Student: The target is E4 ORFC from Bat mastadenovirus A: MPEPTEDLCPKCLLFSVLLESDFSAKLRSINAAIAQLLADSLSEFLLQWLQTVHVTVSEQGYIEIVVGISWFYLEPTSALRDMIANSISAFVENFALAYCAAKGEQLTDSDLDNISVTCITGLP

The starting design is a 68-residue minibinder: MRIRRLRRRLEEVSERQRREMREIVEILQEMKEEGEISGEEIIEFLEEILKEFAKEHAEVLEELFEAQ

Predicted structure:
Amino acid sequence: MPEPTEDLCPKCLLFSVLLESDFSAKLRSINAAIAQLLADSLSEFLLQWLQTVHVTVSEQGYIEIVVGISWFYLEPTSALRDMIANSISAFVENFALAYCAAKGEQLTDSDLDNISVTCITGLP
Amino acid sequence: MRIRRLRRRLEEVSERQRREMREIVEILQEMKEEGEISGEEIIEFLEEILKEFAKEHAEVLEELFEAQ
Repeated sequence: MPEPTEDLCPKCLLFSVLLESDFSAKLRSINAAIAQLLADSLSEFLLQWLQTVHVTVSEQGYIEIVVGISWFYLEPTSALRDMIANSISAFVENFALAYCAAKGEQLTDSDLDNISVTCITGLP
Repeated sequence: MRIRRLRRRLEEVSERQRREMREIVEILQEMKEEGEISGEEIIEFLEEILKEFAKEHAEVLEELFEAQ
């Protein structure tokens, strides 16, 4: 019996914001604390729904920020998860554009390919 | 139809914000090169813009949650 137990789970949806190592290095050369600055900006963006935020800069050099959102009273659909992820991704792109520009750096299409936002809660 | 409309609205908001951000950044970079503004002032200004952009996204997301 395929019962999706995640439908009955707590109201916390986790999103992973990942900046790959080359792009992470570029941003950290602009500001060494950029991972925390991005996490702070994301926290303000998501304020009314935010439950948790966790920031990691790995030994491989990538930045990962995991945000926990408590917004739904029903099991979120994949459409909802995709739209939230896309909204977060759009915010991250604008954040990166702002910081690159403040230092005279260009945000390239390759840089954008190194940003990914995925919902990591409720996947089978 | 409500979800499709909200998705389109979110896409439209994101596209406009991208366009506006690029225009603002271009102006601020020119001002910085001319010595009229510092990098710190640029960041302070852009942080306020990011807050406004976030509010626009939040309004659509709130409607999306209610549509589910």

Where do they meet?

Tutor: The binder's two helices lie along a largely helical stretch of the target, from about L80 to A102, and beside the target's aromatic F45, W49 and W71. All structures and binding effects here are computed predictions, untested by experiment. Each trial alters the template, meaning the best design so far.

Student: Tell me plainly whether L50F with A58P helps or harms binding.

Tutor: It harms predicted binding greatly. Binder L50 rests against target N94 and F95, and binder A58 against target W49, but the variant cannot be placed reliably. Proline may disrupt the second helix, or phenylalanine may crowd the interface; this trial cannot separate them.

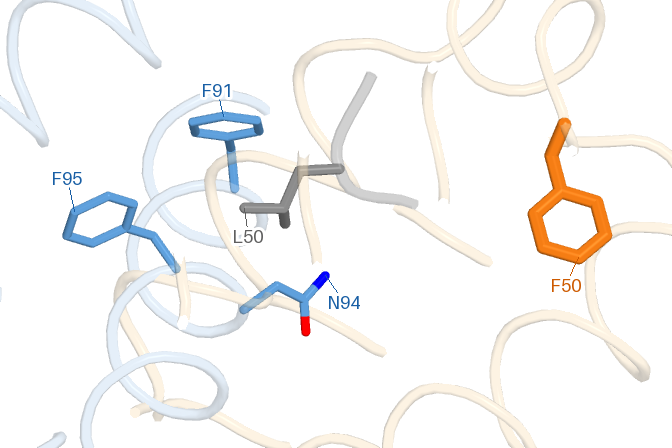
L50F laid onto the template's pose near target F91, N94 and F95, with the old side chain gray, the new one orange and target residues blue. Each close-up shows one of several predicted models, with close polar atoms joined by dashes; the discussion ignores those that don't recur across predictions.

Student: Is the I43P and E47V variant predicted to be the better binder?

Tutor: No, predicted far worse. Binder I43 contacts target Y99 and A102, while binder E47 hydrogen-bonds to that tyrosine. No dependable arrangement emerges for the variant. Valine's side chain cannot make that bond, and proline tends to break helices, so either could contribute.

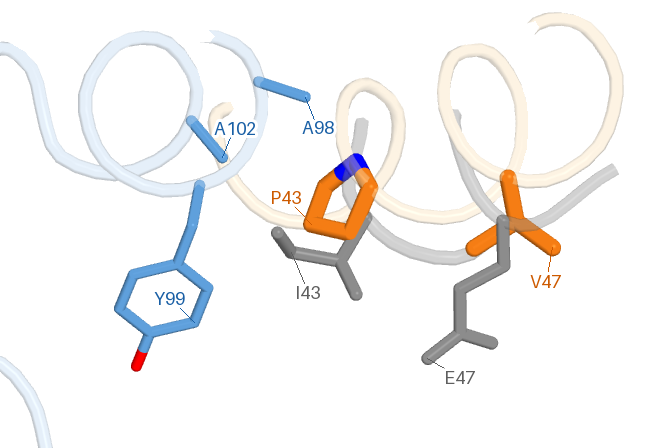
I43P and E47V near target A98, Y99 and A102.

Student: Briefly: F65A and binding?

Tutor: Impairs it, in the model. Binder F65 nestles against target W49, W71 and I84, whereas alanine reaches only W71. Binder L61 also loses target I84 and S87. A large side chain seems needed to fill this hydrophobic patch.

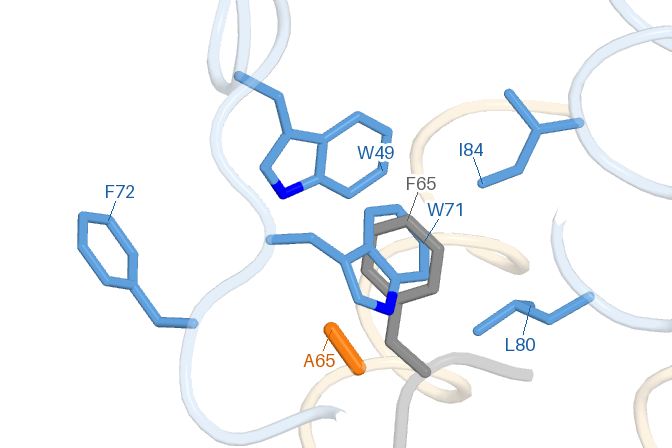
F65A near target W49, W71, L80 and I84.

Student: Does L6A impair binding?

Tutor: Yes, predicted binding is impaired. Binder position 6 only grazes target M83 with either side chain, yet binder L61 loses target I84 and S87. The effect may be indirect, through how the helices sit.

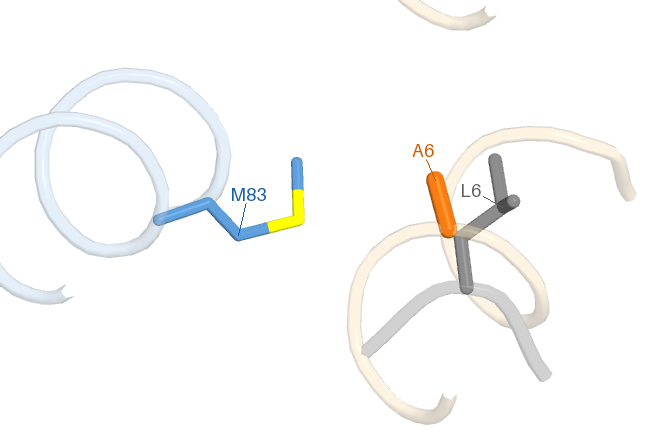
L6A near target M83.

Student: True or false: F53N would cost some binding.

Tutor: True, a loss is predicted. Binder F53 merely brushes target N94, and asparagine makes no lasting contact. That explains little, though the ring might help hold the binder's helices together.

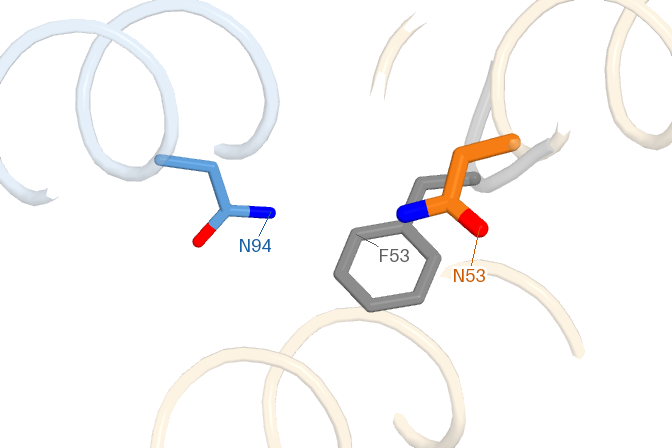
F53N near target N94.

Student: Tell me plainly whether A54M helps or harms.

Tutor: Neither, really: predicted binding is about the same, and the template stays. Both side chains meet target F45 and F91. Methionine appears to fit, although binder L50 loses target F95 and binder A58 loses target W49.

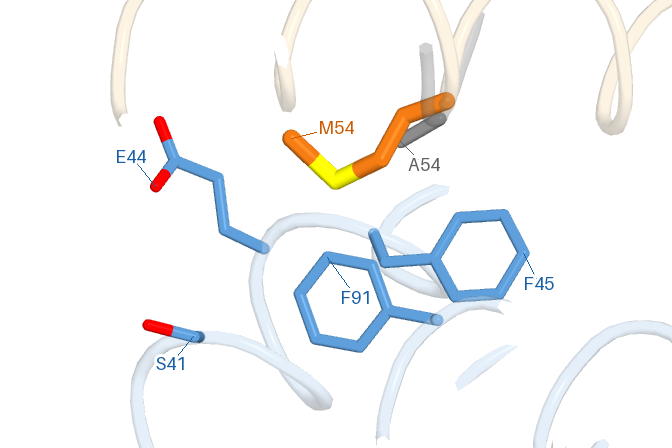
A54M near target S41, E44, F45 and F91.

Student: Is the L46W and E47D variant predicted to bind better?

Tutor: No, far worse. Binder L46 sits against target A98 and binder E47 bonds to target Y99, while the variant has no trustworthy placement. Tryptophan may be too bulky, aspartate too short, or both.

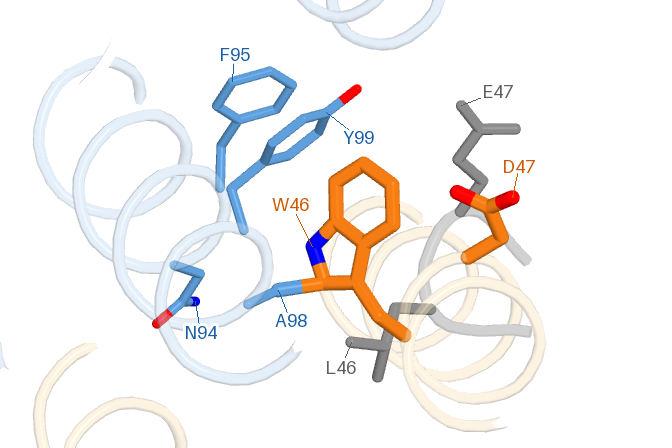
L46W and E47D near target N94, F95, A98 and Y99.

Student: Briefly: L6M and binding?

Tutor: Impairs it, by prediction. Methionine, like leucine, only skims target M83, and binder L61 again loses target I84 and S87. Since alanine does likewise, leucine's particular shape may support the binder's geometry.

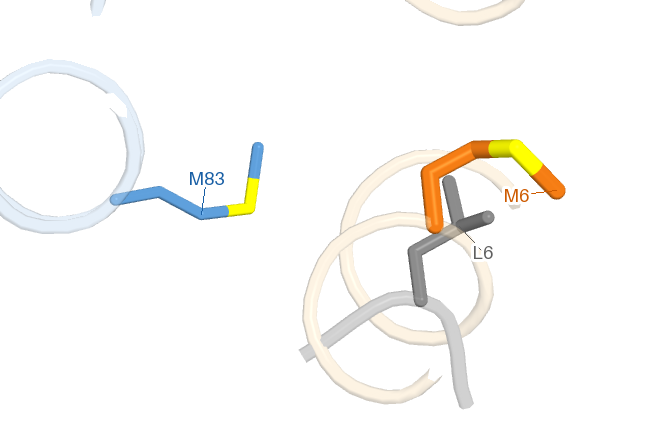
L6M near target M83.

Student: Does Q17M impair binding?

Tutor: Yes, severely, in the prediction. Binder Q17 has only a glancing contact with target N94, and the variant finds no convincing position on the target. The contacts do not explain so large an effect.

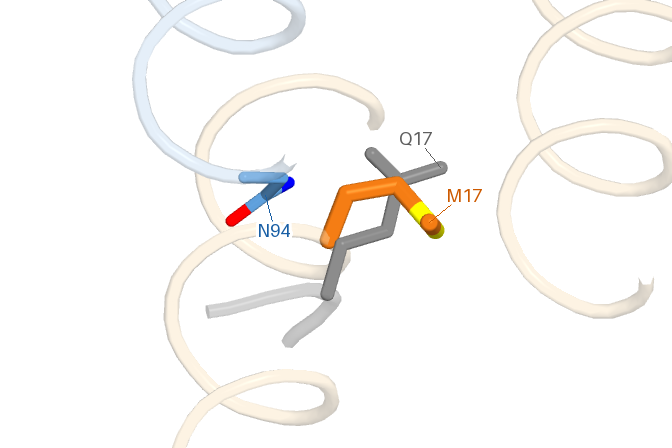
Q17M near target N94.

Student: True or false: R7Q with F65A would cost some binding.

Tutor: True, modelled binding falls. Binder Q7 keeps arginine's contact with target M83, while binder A65 touches target W49 and W71 but not I84. Binder R18 gains packing against target E93, and binder R22 forms a salt bridge with E93 and touches target L97. However, binder L50 loses target F95, and binder L61 loses target I84 and S87. F65A is unfavorable alone, and R7Q does not rescue it.

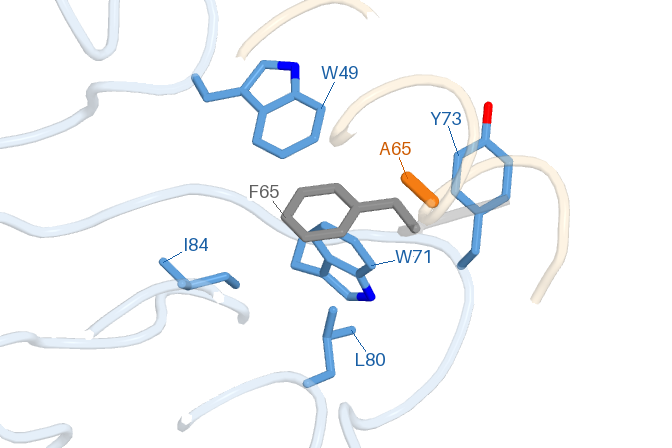
F65A near target W49, W71, Y73, L80 and I84.

Student: Plainly, does A58S help or harm?

Tutor: It harms predicted binding. Serine still meets target W49, but binder L61 loses target S87. A hydroxyl may suit that aromatic surface less well, and serine also favors helices less than alanine does.

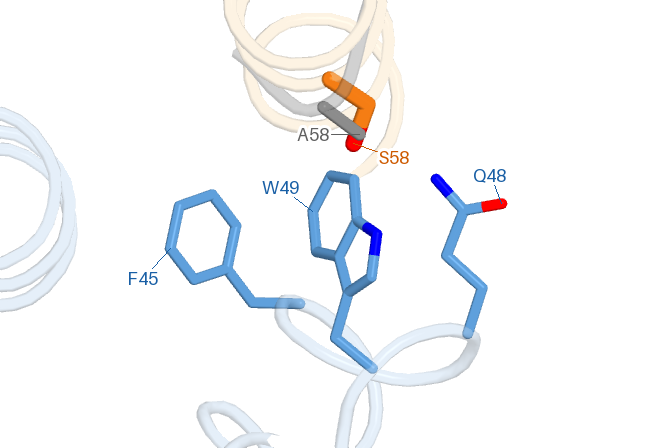
A58S near target F45, Q48 and W49.

Student: Is the L50A variant predicted to be the better binder?

Tutor: No, predicted far worse. Leucine reaches target N94 and F95, whereas alanine keeps no stable contact, probably leaving a gap mid-interface. Binder L61 loses target S87 too, and a new salt bridge from binder R22 to target D109 does not compensate.

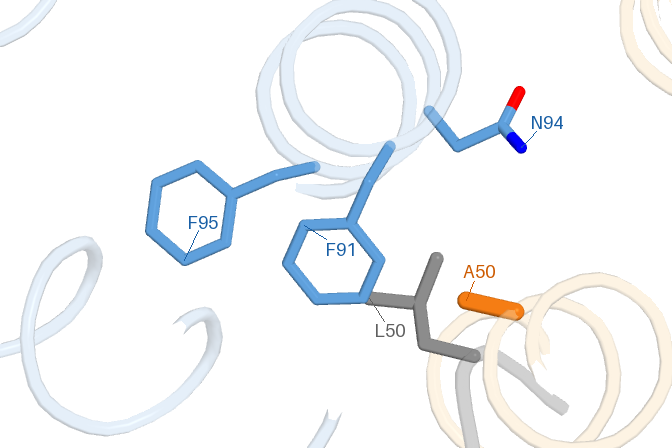
L50A near target F91, N94 and F95.

Student: Briefly: L64K and binding?

Tutor: Impairs it greatly, as modelled. Binder L64 lies against target L80 and M83, and the lysine variant cannot be positioned with confidence. Burying a charge against those nonpolar side chains is probably costly.

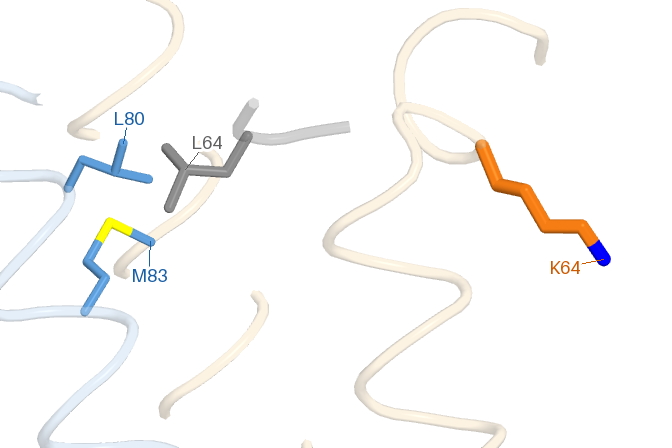
L64K laid onto the template's pose near target L80 and M83.

Student: Does Q29G with I43V impair binding?

Tutor: Yes, weaker binding is expected. Binder Q29 touches target A101 and hydrogen-bonds to its backbone; glycine does neither. The shorter valine at binder position 43 keeps target Y99 but loses A102. Either loss could matter.

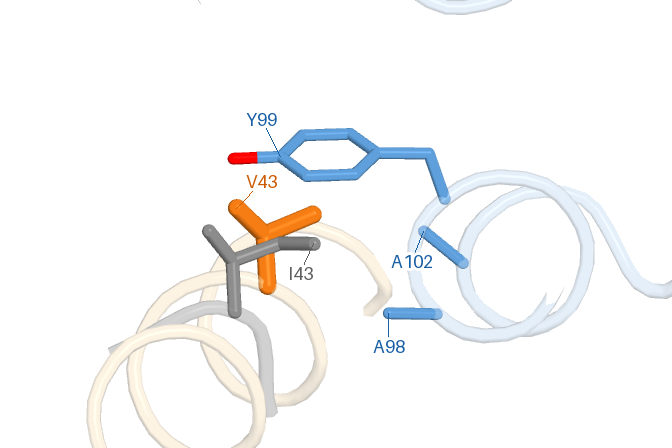
I43V near target A98, Y99 and A102.

Student: True or false: L10Q would cost some binding.

Tutor: False; it brings a large predicted gain and becomes the template. Binder L10 simply leans on target M83. Glutamine keeps that contact and adds hydrogen bonds to the M83 backbone and to target S87. Its amide apparently satisfies polar groups that leucine cannot.

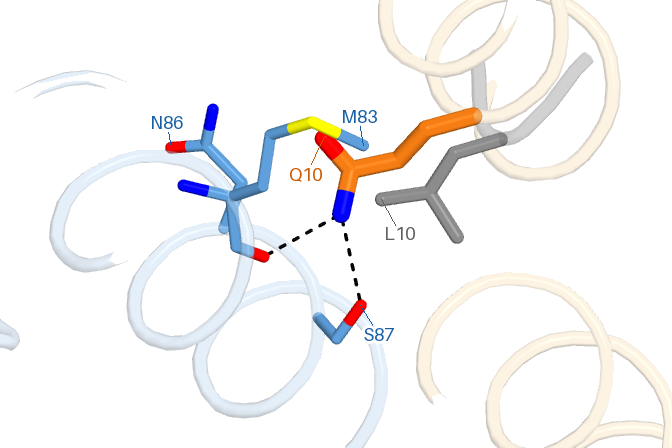
L10Q near target M83, N86 and S87.

Student: Tell me plainly whether adding S14I and V60I to that template helps or harms.

Tutor: It helps predicted binding, and both substitutions are kept. Binder S14 scarcely reaches target A90, whereas isoleucine settles against N86 and A90. Binder position 60 only brushes target M83 either way. Binder M21 gains target A98, while binder L61 and Q68 lose target S87 and Y73, respectively. Better filling at position 14 is plausible, but neither substitution is tested alone.

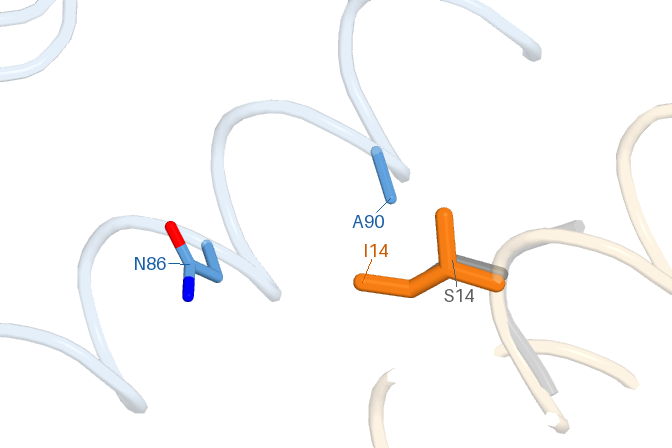
S14I near target N86 and A90.

Student: Which design is best overall?

Tutor: The one carrying L10Q, S14I and V60I, predicted to bind far better than the start, with a confidently modelled interface: MRIRRLRRRQEEVIERQRREMREIVEILQEMKEEGEISGEEIIEFLEEILKEFAKEHAEILEELFEAQ

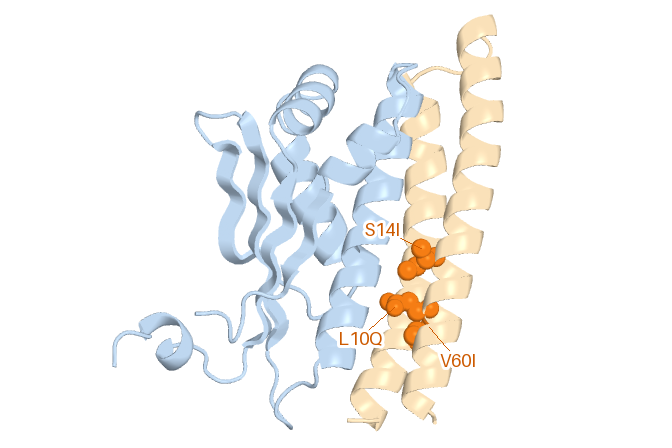
The final complex, with the target pale blue, the binder pale orange and the side chains of L10Q, S14I and V60I as orange spheres.

Student: What does this target want from a binder?

Tutor: The predictions favor substantial hydrophobic side chains on the binder's second helix: L50 against target N94 and F95, L64 against target L80 and M83, and F65 against target W49, W71 and I84. Binder position 54 accepts alanine or methionine, while 58 prefers alanine to serine. Binder Q29, I43, L46 and E47 look worth keeping, though they are only changed in pairs.

On the first helix, the predictions favor glutamine at 10, hydrogen-bonding to target M83 and S87, and isoleucine at 14, over target N86 and A90, at least alongside binder I60. They argue against shrinking the hydrophobic anchors, putting lysine at 64 and, probably, placing proline within a helix. They also favor leaving binder L6, Q17 and F53 alone, since a residue with little target contact is not necessarily free to change.